# Side-chain requirements of a minibinder against a bacterial DUF4279 protein

The surface covered by the binder on this bacterial DUF4279 domain-containing protein consisted of β-strands and their connecting loops, with exposed aromatic side chains lying among polar and charged ones. The binder, a helical protein of 72 residues, met it with helix 2, helix 3 and a C-terminal loop.

Target sequence: MIEKLQSSRRTPLDANYGSCESTYVELLVYLDCDVAAVTELLGITPSFAQTEGDLSENSRGVTRKARSTYWCLSSEGKVLSKDVRHHLKWLLDQLSDKELALAQLQRRQGVAMTVNCNWWSSGSGGPTLWPEQMAMLAKLNLECTFDIYCSE

Starting binder sequence: MPTIEEAKEATKRFLVDKLGMAEDNAQDVVEEAEDIIEAVLMASGDMSSATAVQAVRELKRNKVISRPDYPR

Co-folded model of the target and the binder:
């Protein structure tokens, strides 16, 4: 008889996750046009959105021109944890009932989506994901990209 | 202490060599975002630090650049 594995075998949450200096996760939606359509379909106010060609001015008076069109929902500044699973929970809780809207966006020409995990290492090691979180990413048809930094 | 021009060159080199950005594009980025690169340089205080790595992270956080392999 093969004993079924239990969820209690998970690595515990730790807001002070030892191999992480800082982390955040974000949903990125790249598209050719109209970022407002993403907001309307998802019913979610983005953390940041831009349209290619948008002009801004930096602190030295130099004009920047937006190089791409995208919509972004980010945990940065909203989740105070070094454990990426806290950040993913925050993000996935907002997306869990959006499967149909996400699928509609994903079928549009020129739309690309990713869940980006920004991770600054304290020296060695990397993030842990729980199977439930990976399952939700798969259900929502969302890839997870890890953007990992270490200065040492 | 690295100069702002040295920091910009190191940042450009990272964008090209590590992220695969075209040389002309990387040059435009570091010129447009000199203020961000300088803020990183001034904040490190220790010029032996990985200023370019910090600068690239700040460029992404400030949405000056996206992933070099834009997911399309």

All structures and effects on binding were computed, and none was measured. Each mutant was compared with the parent sequence, meaning the best design up to that point, and its substitutions were kept only if predicted binding improved.

## Helix 2 and the C-terminal loop

The first mutant changed binder Val29 to Ala and Asp35 to Pro. Val29 had grazed target Arg67, while Asp35 had hydrogen-bonded to target Ser59, rested against Arg60 and formed a salt bridge with Arg64. Predicted binding was unchanged. Ala29 remained marginal, Pro35 made no lasting contact, and the binder shifted. New contacts, including a salt bridge from binder Asp69 to target Arg67, may have offset the loss.

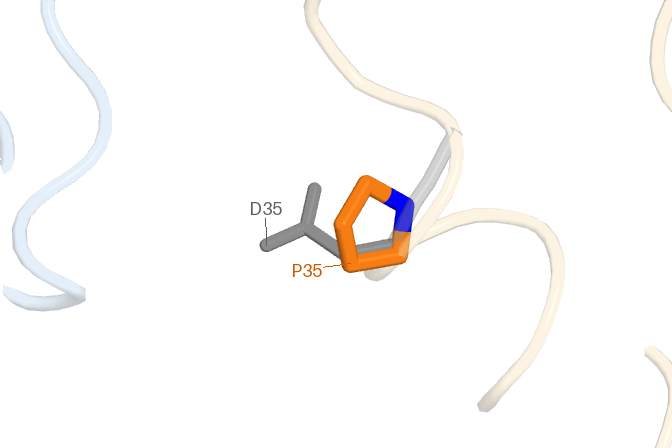
Binder Asp35 (gray) to Pro (orange), with the old binder overlaid on the new pose and no target residue, otherwise shown in blue, near enough to draw. In every panel, a dashed line is a polar contact in that particular model; the text counts only contacts that most of the models share.

Binder Gln54 to Ala was combined with Ser66 to Tyr. The glutamine had brushed target Trp120, and the serine had lain against target Tyr30. The pair was predicted to be neutral. Tyr66 reached target Ser68 as well as Tyr30, but the added bulk brought no evident advantage.

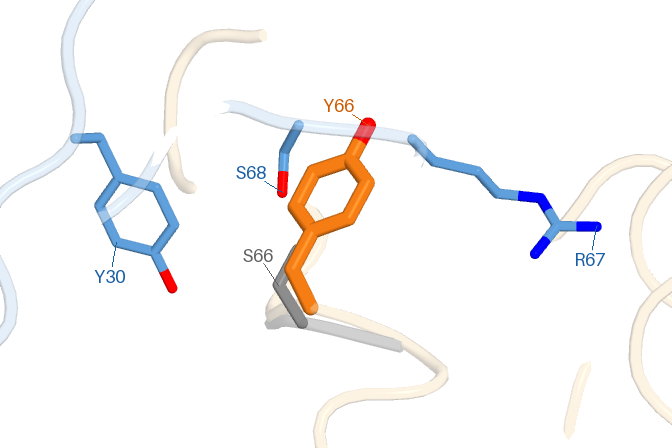
Binder Ser66 to Tyr, with target Tyr30, Arg67 and Ser68.

The next mutant carried binder Asp35 to Glu and Tyr70 to Arg. Asp35 had engaged target Ser59, Arg60 and Arg64, and the tyrosine had leaned on target Tyr30. Predicted binding was reduced. The complex could not be modelled reliably, so contacts could not show which substitution was responsible.

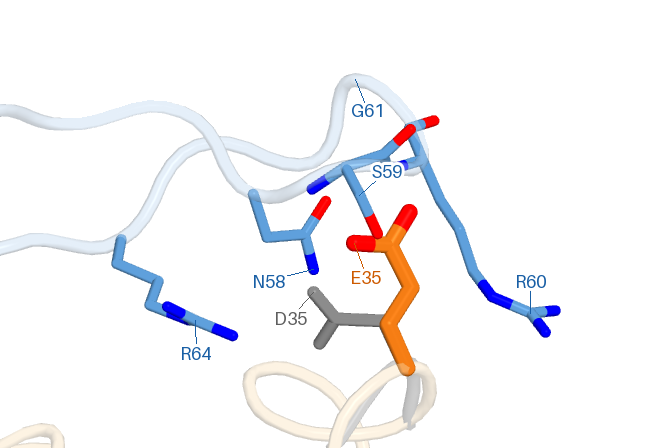
Binder Asp35 to Glu, overlaid on the parent pose, with target Ser59, Arg60 and Arg64.

Binder Asn25 to Glu and Val29 to Ile altered two neighbours of target Arg67, the first hydrogen-bonded to it and the second only just in reach. The effect on predicted binding was neutral. Both new side chains packed against that arginine, perhaps compensating for the lost hydrogen bond.

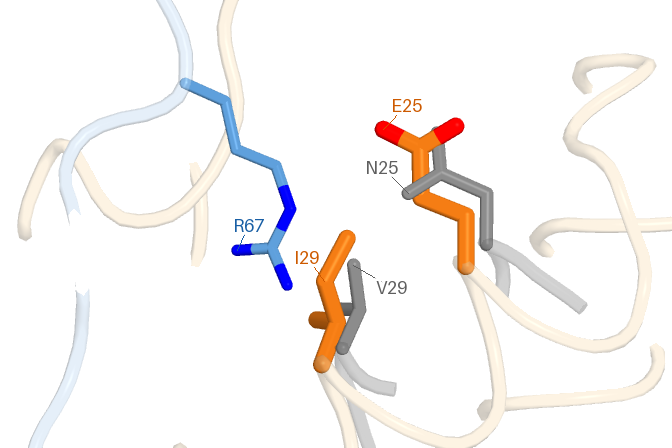
Binder Asn25 to Glu and Val29 to Ile, with target Arg67.

In the binder loop, Arg67 to Gln was paired with Tyr70 to Val. The arginine had hydrogen-bonded to target Thr145, and the tyrosine had contacted target Tyr30. Predicted binding stayed about the same. Gln67 lay against target Leu28 and Asn116, with a backbone hydrogen bond to Tyr30, while Val70 met target Tyr30 and Thr114. The loop seemed to have exchanged contacts of similar value.

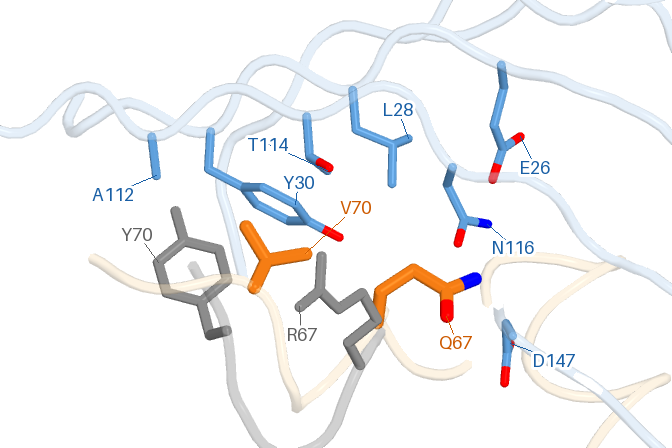
Binder Arg67 to Gln and Tyr70 to Val, with target Leu28, Tyr30, Thr114 and Asn116.

## Helix 3 and its flanking segments

Binder Val56, at the fringe of target Tyr149, was changed to Thr. This substitution was predicted to be neutral. Threonine, similar in shape to valine, stayed equally peripheral, which probably left its hydroxyl with little influence.

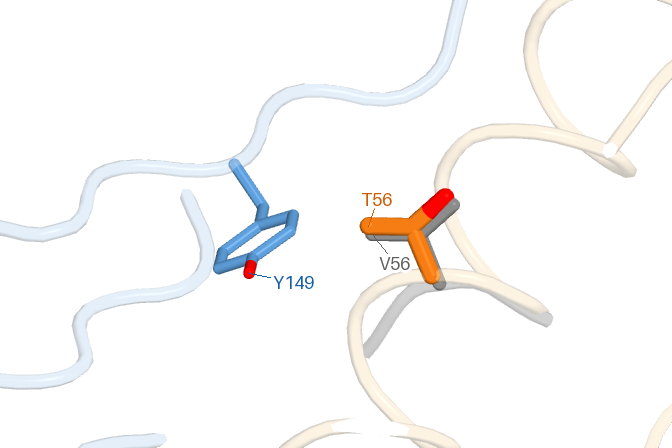
Binder Val56 to Thr, with target Tyr149.

Binder Ile36 to Ser in helix 2 accompanied Arg61 to Gly in helix 3. Ile36 had skimmed target Arg64, and Arg61 had formed a salt bridge with target Glu76. The combination was predicted to be deleterious, and no dependable binding geometry emerged. Loss of the charge pair or destabilization of either helix could have contributed.

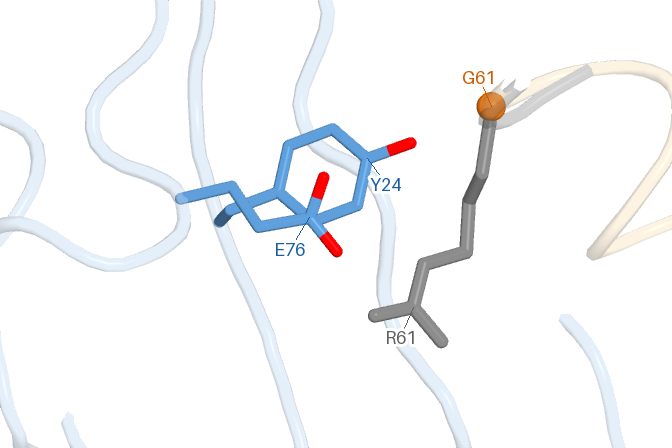
Binder Arg61 to Gly, overlaid on the parent pose, with target Tyr24 and Glu76.

Binder Val64 to Met and Arg67 to Lys replaced loop residues that had contacted target Arg64 and Thr145, respectively. Predicted binding was unchanged. Met64 kept the same partner, whereas Lys67 lay against target Tyr30 and hydrogen-bonded to it through the backbone. The contact with target Thr145 again appeared replaceable.

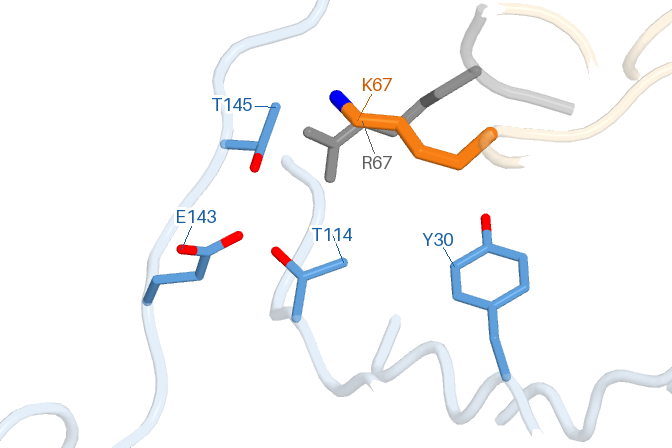
Binder Arg67 to Lys, with target Tyr30, Thr114, Glu143 and Thr145.

Another mutant changed binder Gln54 to Leu and Pro71 to Ile. Gln54 had lightly touched target Trp120, and Pro71, in the loop, had no regular partner. These substitutions were predicted to be neutral. Neither new side chain engaged the target further, so the extra hydrophobic surface probably went unused.

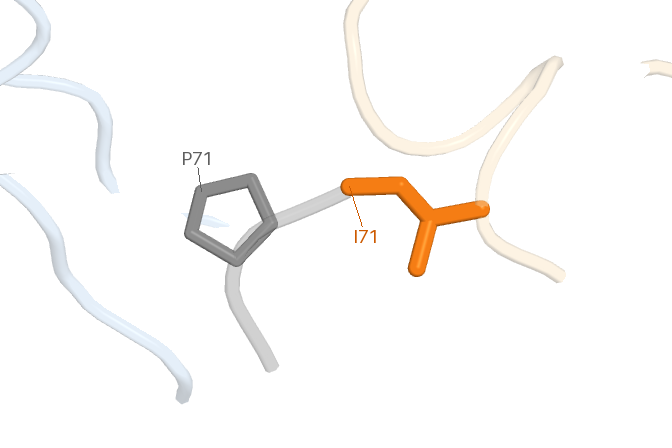
Binder Pro71 to Ile, with the old binder overlaid on the new pose and no target residue within drawing range.

## The target-facing sides of both helices

Binder Glu32 in helix 2 was changed to Phe. It had formed a salt bridge with target Arg67 and a backbone hydrogen bond to target Asn58. Predicted binding improved, and this mutant became the parent sequence. Phe32 kept the backbone bond and lay across target Ser56, Glu57, Asn58, Val62, Thr63 and Arg64. The binder shifted, and its Asp24 took over the pairing with target Arg67. Even polar residues offer backbone and aliphatic surface to a flat ring, and covering this surface probably accounted for the gain.

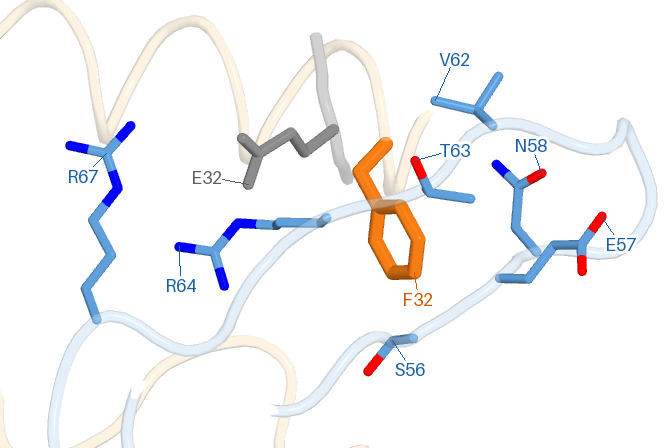
Binder Glu32 to Phe, with target Ser56 to Asn58, Val62 to Arg64, and Arg67.

Binder Arg57 to Tyr in helix 3 came with Pro68 to Gly in the loop. Arg57 had paired with target Glu21, hydrogen-bonded to Ser22 and rested on Trp120, while Pro68 had no persistent contact. The pair was predicted to be beneficial and was carried forward. Tyr57 retained target Ser22 and Trp120 and added packing with Tyr24, Asn118 and Tyr149. The Gly68 backbone hydrogen-bonded to target Tyr30. Aromatic packing, a more flexible loop or both may have helped.

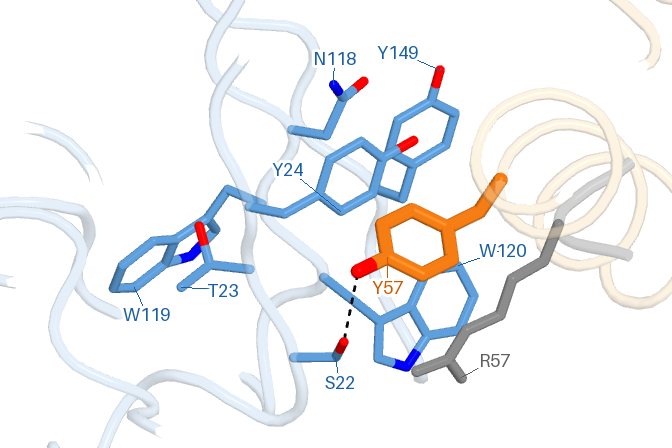
Binder Arg57 to Tyr, with target Ser22, Tyr24, Asn118, Trp120 and Tyr149.

Binder Ala10 to Ser in helix 1 and Glu38 to Arg in helix 2 involved residues that had no stable target contact in this parent sequence. Predicted binding was reduced. Neither new residue engaged the target, so direct contacts did not explain the result. Binder Tyr57 lost packing with target Ser22, Tyr24 and Asn118, suggesting an indirect effect.

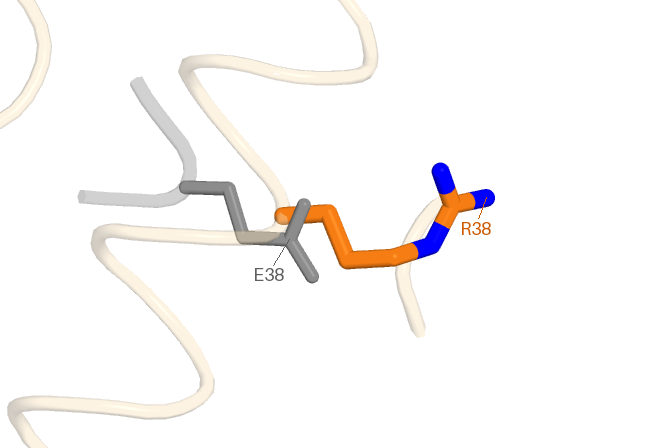
Binder Glu38 to Arg, with no target residue close enough to show.

Binder Arg61 to Met was combined with Gly68 to Met. Arg61 had packed against target Tyr24 and Glu76, forming a salt bridge with the latter, and the Gly68 backbone had bonded to target Tyr30. This mutant was predicted to be strongly deleterious. The methionines touched the same partners, but the salt bridge disappeared, as did the backbone hydrogen bonds from both positions. Packing alone apparently could not replace these polar interactions, although the share of each substitution was unresolved.

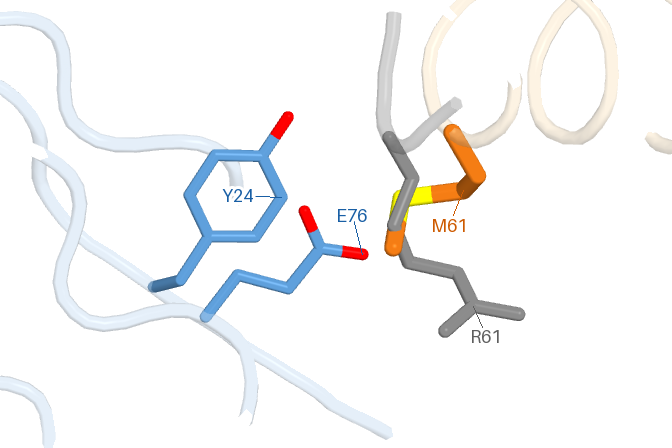
Binder Arg61 to Met, with target Tyr24 and Glu76.

## Contacts around target Tyr30 and Arg64

Binder Tyr57 to Phe was paired with Ser66 to Asp. Tyr57 had sat among the target's aromatic residues with a hydrogen bond to Ser22, and Ser66 now lay against target Tyr70. Predicted binding improved, and both substitutions entered the parent sequence. Phe57 lost the hydrogen bond but kept the packing and also reached target Trp119, suggesting that the hydroxyl was dispensable. Asp66 hydrogen-bonded to target Tyr30, Gln50 and Ser68, donors well suited to a carboxylate. Neither substitution was tested alone.

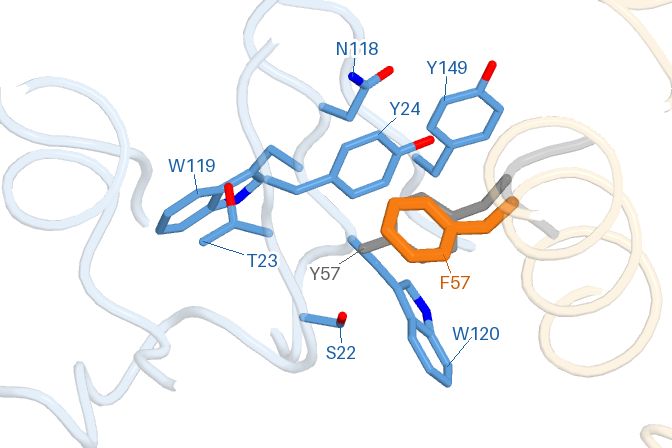
Binder Tyr57 to Phe, with target Ser22, Tyr24, Trp119, Trp120 and Tyr149.

In helix 2, binder Glu31 to Asp accompanied Phe32 to Arg. Glu31 had made glancing contact with target Asn58, Arg60 and Val62, while Phe32 had covered the patch between target Ser56 and Arg64. Predicted binding was greatly reduced. Asp31 had no consistent partner, and Arg32 packed only against target Val62 and Arg64, bringing like charges together. Lost ring packing and repulsion were the likeliest causes, though Asp31 may have contributed.

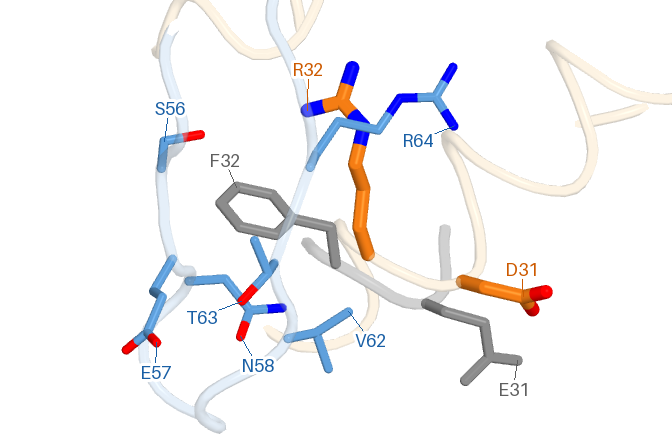
Binder Phe32 to Arg and Glu31 to Asp, with target Ser56 to Asn58 and Val62 to Arg64.

Binder Asn25 to Glu recurred alongside Asp66 to Asn. Asn25 now hydrogen-bonded to target Arg64 and touched target Arg67, and Asp66 bonded to target Tyr30, Gln50 and Ser68. The pair was predicted to be deleterious. Glu25 lost its hydrogen bond, and Asn66 kept only the one to target Tyr30. The amide was plausibly a poorer acceptor than the carboxylate, but Glu25, although tolerated in an earlier pose, could also have mattered.

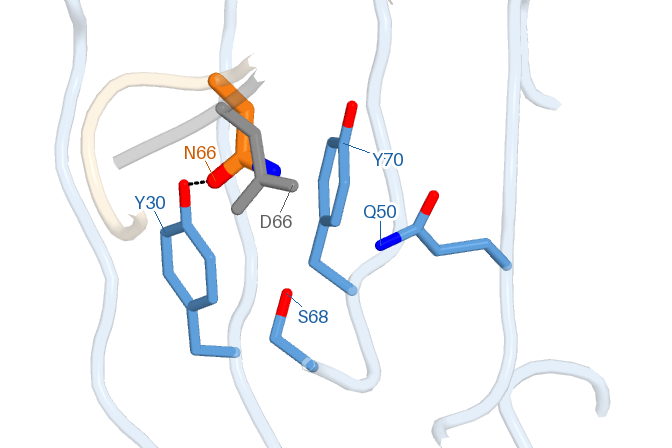
Binder Asp66 to Asn, with target Tyr30, Gln50, Ser68 and Tyr70.

Binder Val29, by now in faint contact with target Arg64, was changed to Leu. Predicted binding was reduced. Leu29 packed against that arginine, but the backbone hydrogen bond to it from binder Val64 was lost, as was a salt bridge between binder Asp28 and target Arg67. Ala and Ile had been tolerated in paired substitutions before the binder shifted, so leucine's shape may have disturbed its neighbours specifically in this arrangement.

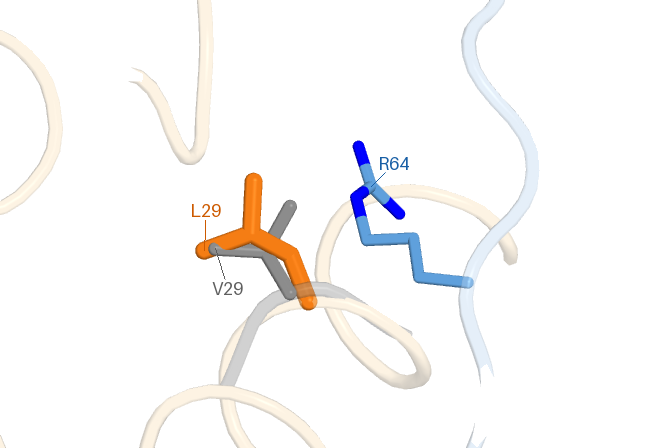
Binder Val29 to Leu, with target Arg64.

## The interface as a whole

The best design carried Glu32 to Phe, Arg57 to Phe (by way of Tyr), Ser66 to Asp and Pro68 to Gly. Its predicted binding was greatly improved over the start, and its interface was modelled with confidence.

Final binder sequence: MPTIEEAKEATKRFLVDKLGMAEDNAQDVVEFAEDIIEAVLMASGDMSSATAVQAVFELKRNKVIDRGDYPR

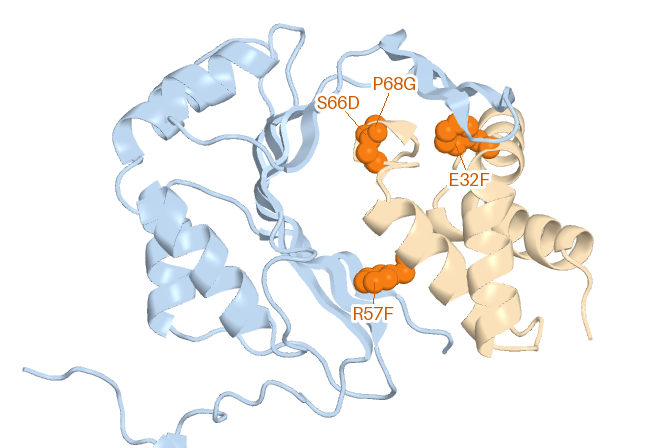
The final complex, with the target in pale blue, the binder in pale orange and side chains that differ from the start as orange spheres.

The predictions favored two aromatic anchors on the binder: Phe32 across the target's Ser56 to Arg64 segment, and a ring at position 57 among target Tyr24, Trp120 and Tyr149. Only the first was isolated by a single substitution. Near target Tyr30, they favored a loop with a carboxylate at position 66 and glycine at 68. Basic binder residues completed the interface, with Arg61 pairing with target Glu76, and Lys60 and Lys63, which were never varied, pairing with target Asp147 and Glu26.

The predictions argued against a positive charge at binder position 32 and leucine at 29 and, on the evidence of paired substitutions, against giving up Arg61, Asp66 or Gly68. Adding hydrophobic bulk at binder positions 54, 64 and 71 brought no predicted benefit. Overall, they favored broad ring packing supported by well-matched hydrogen bonds and charge pairs.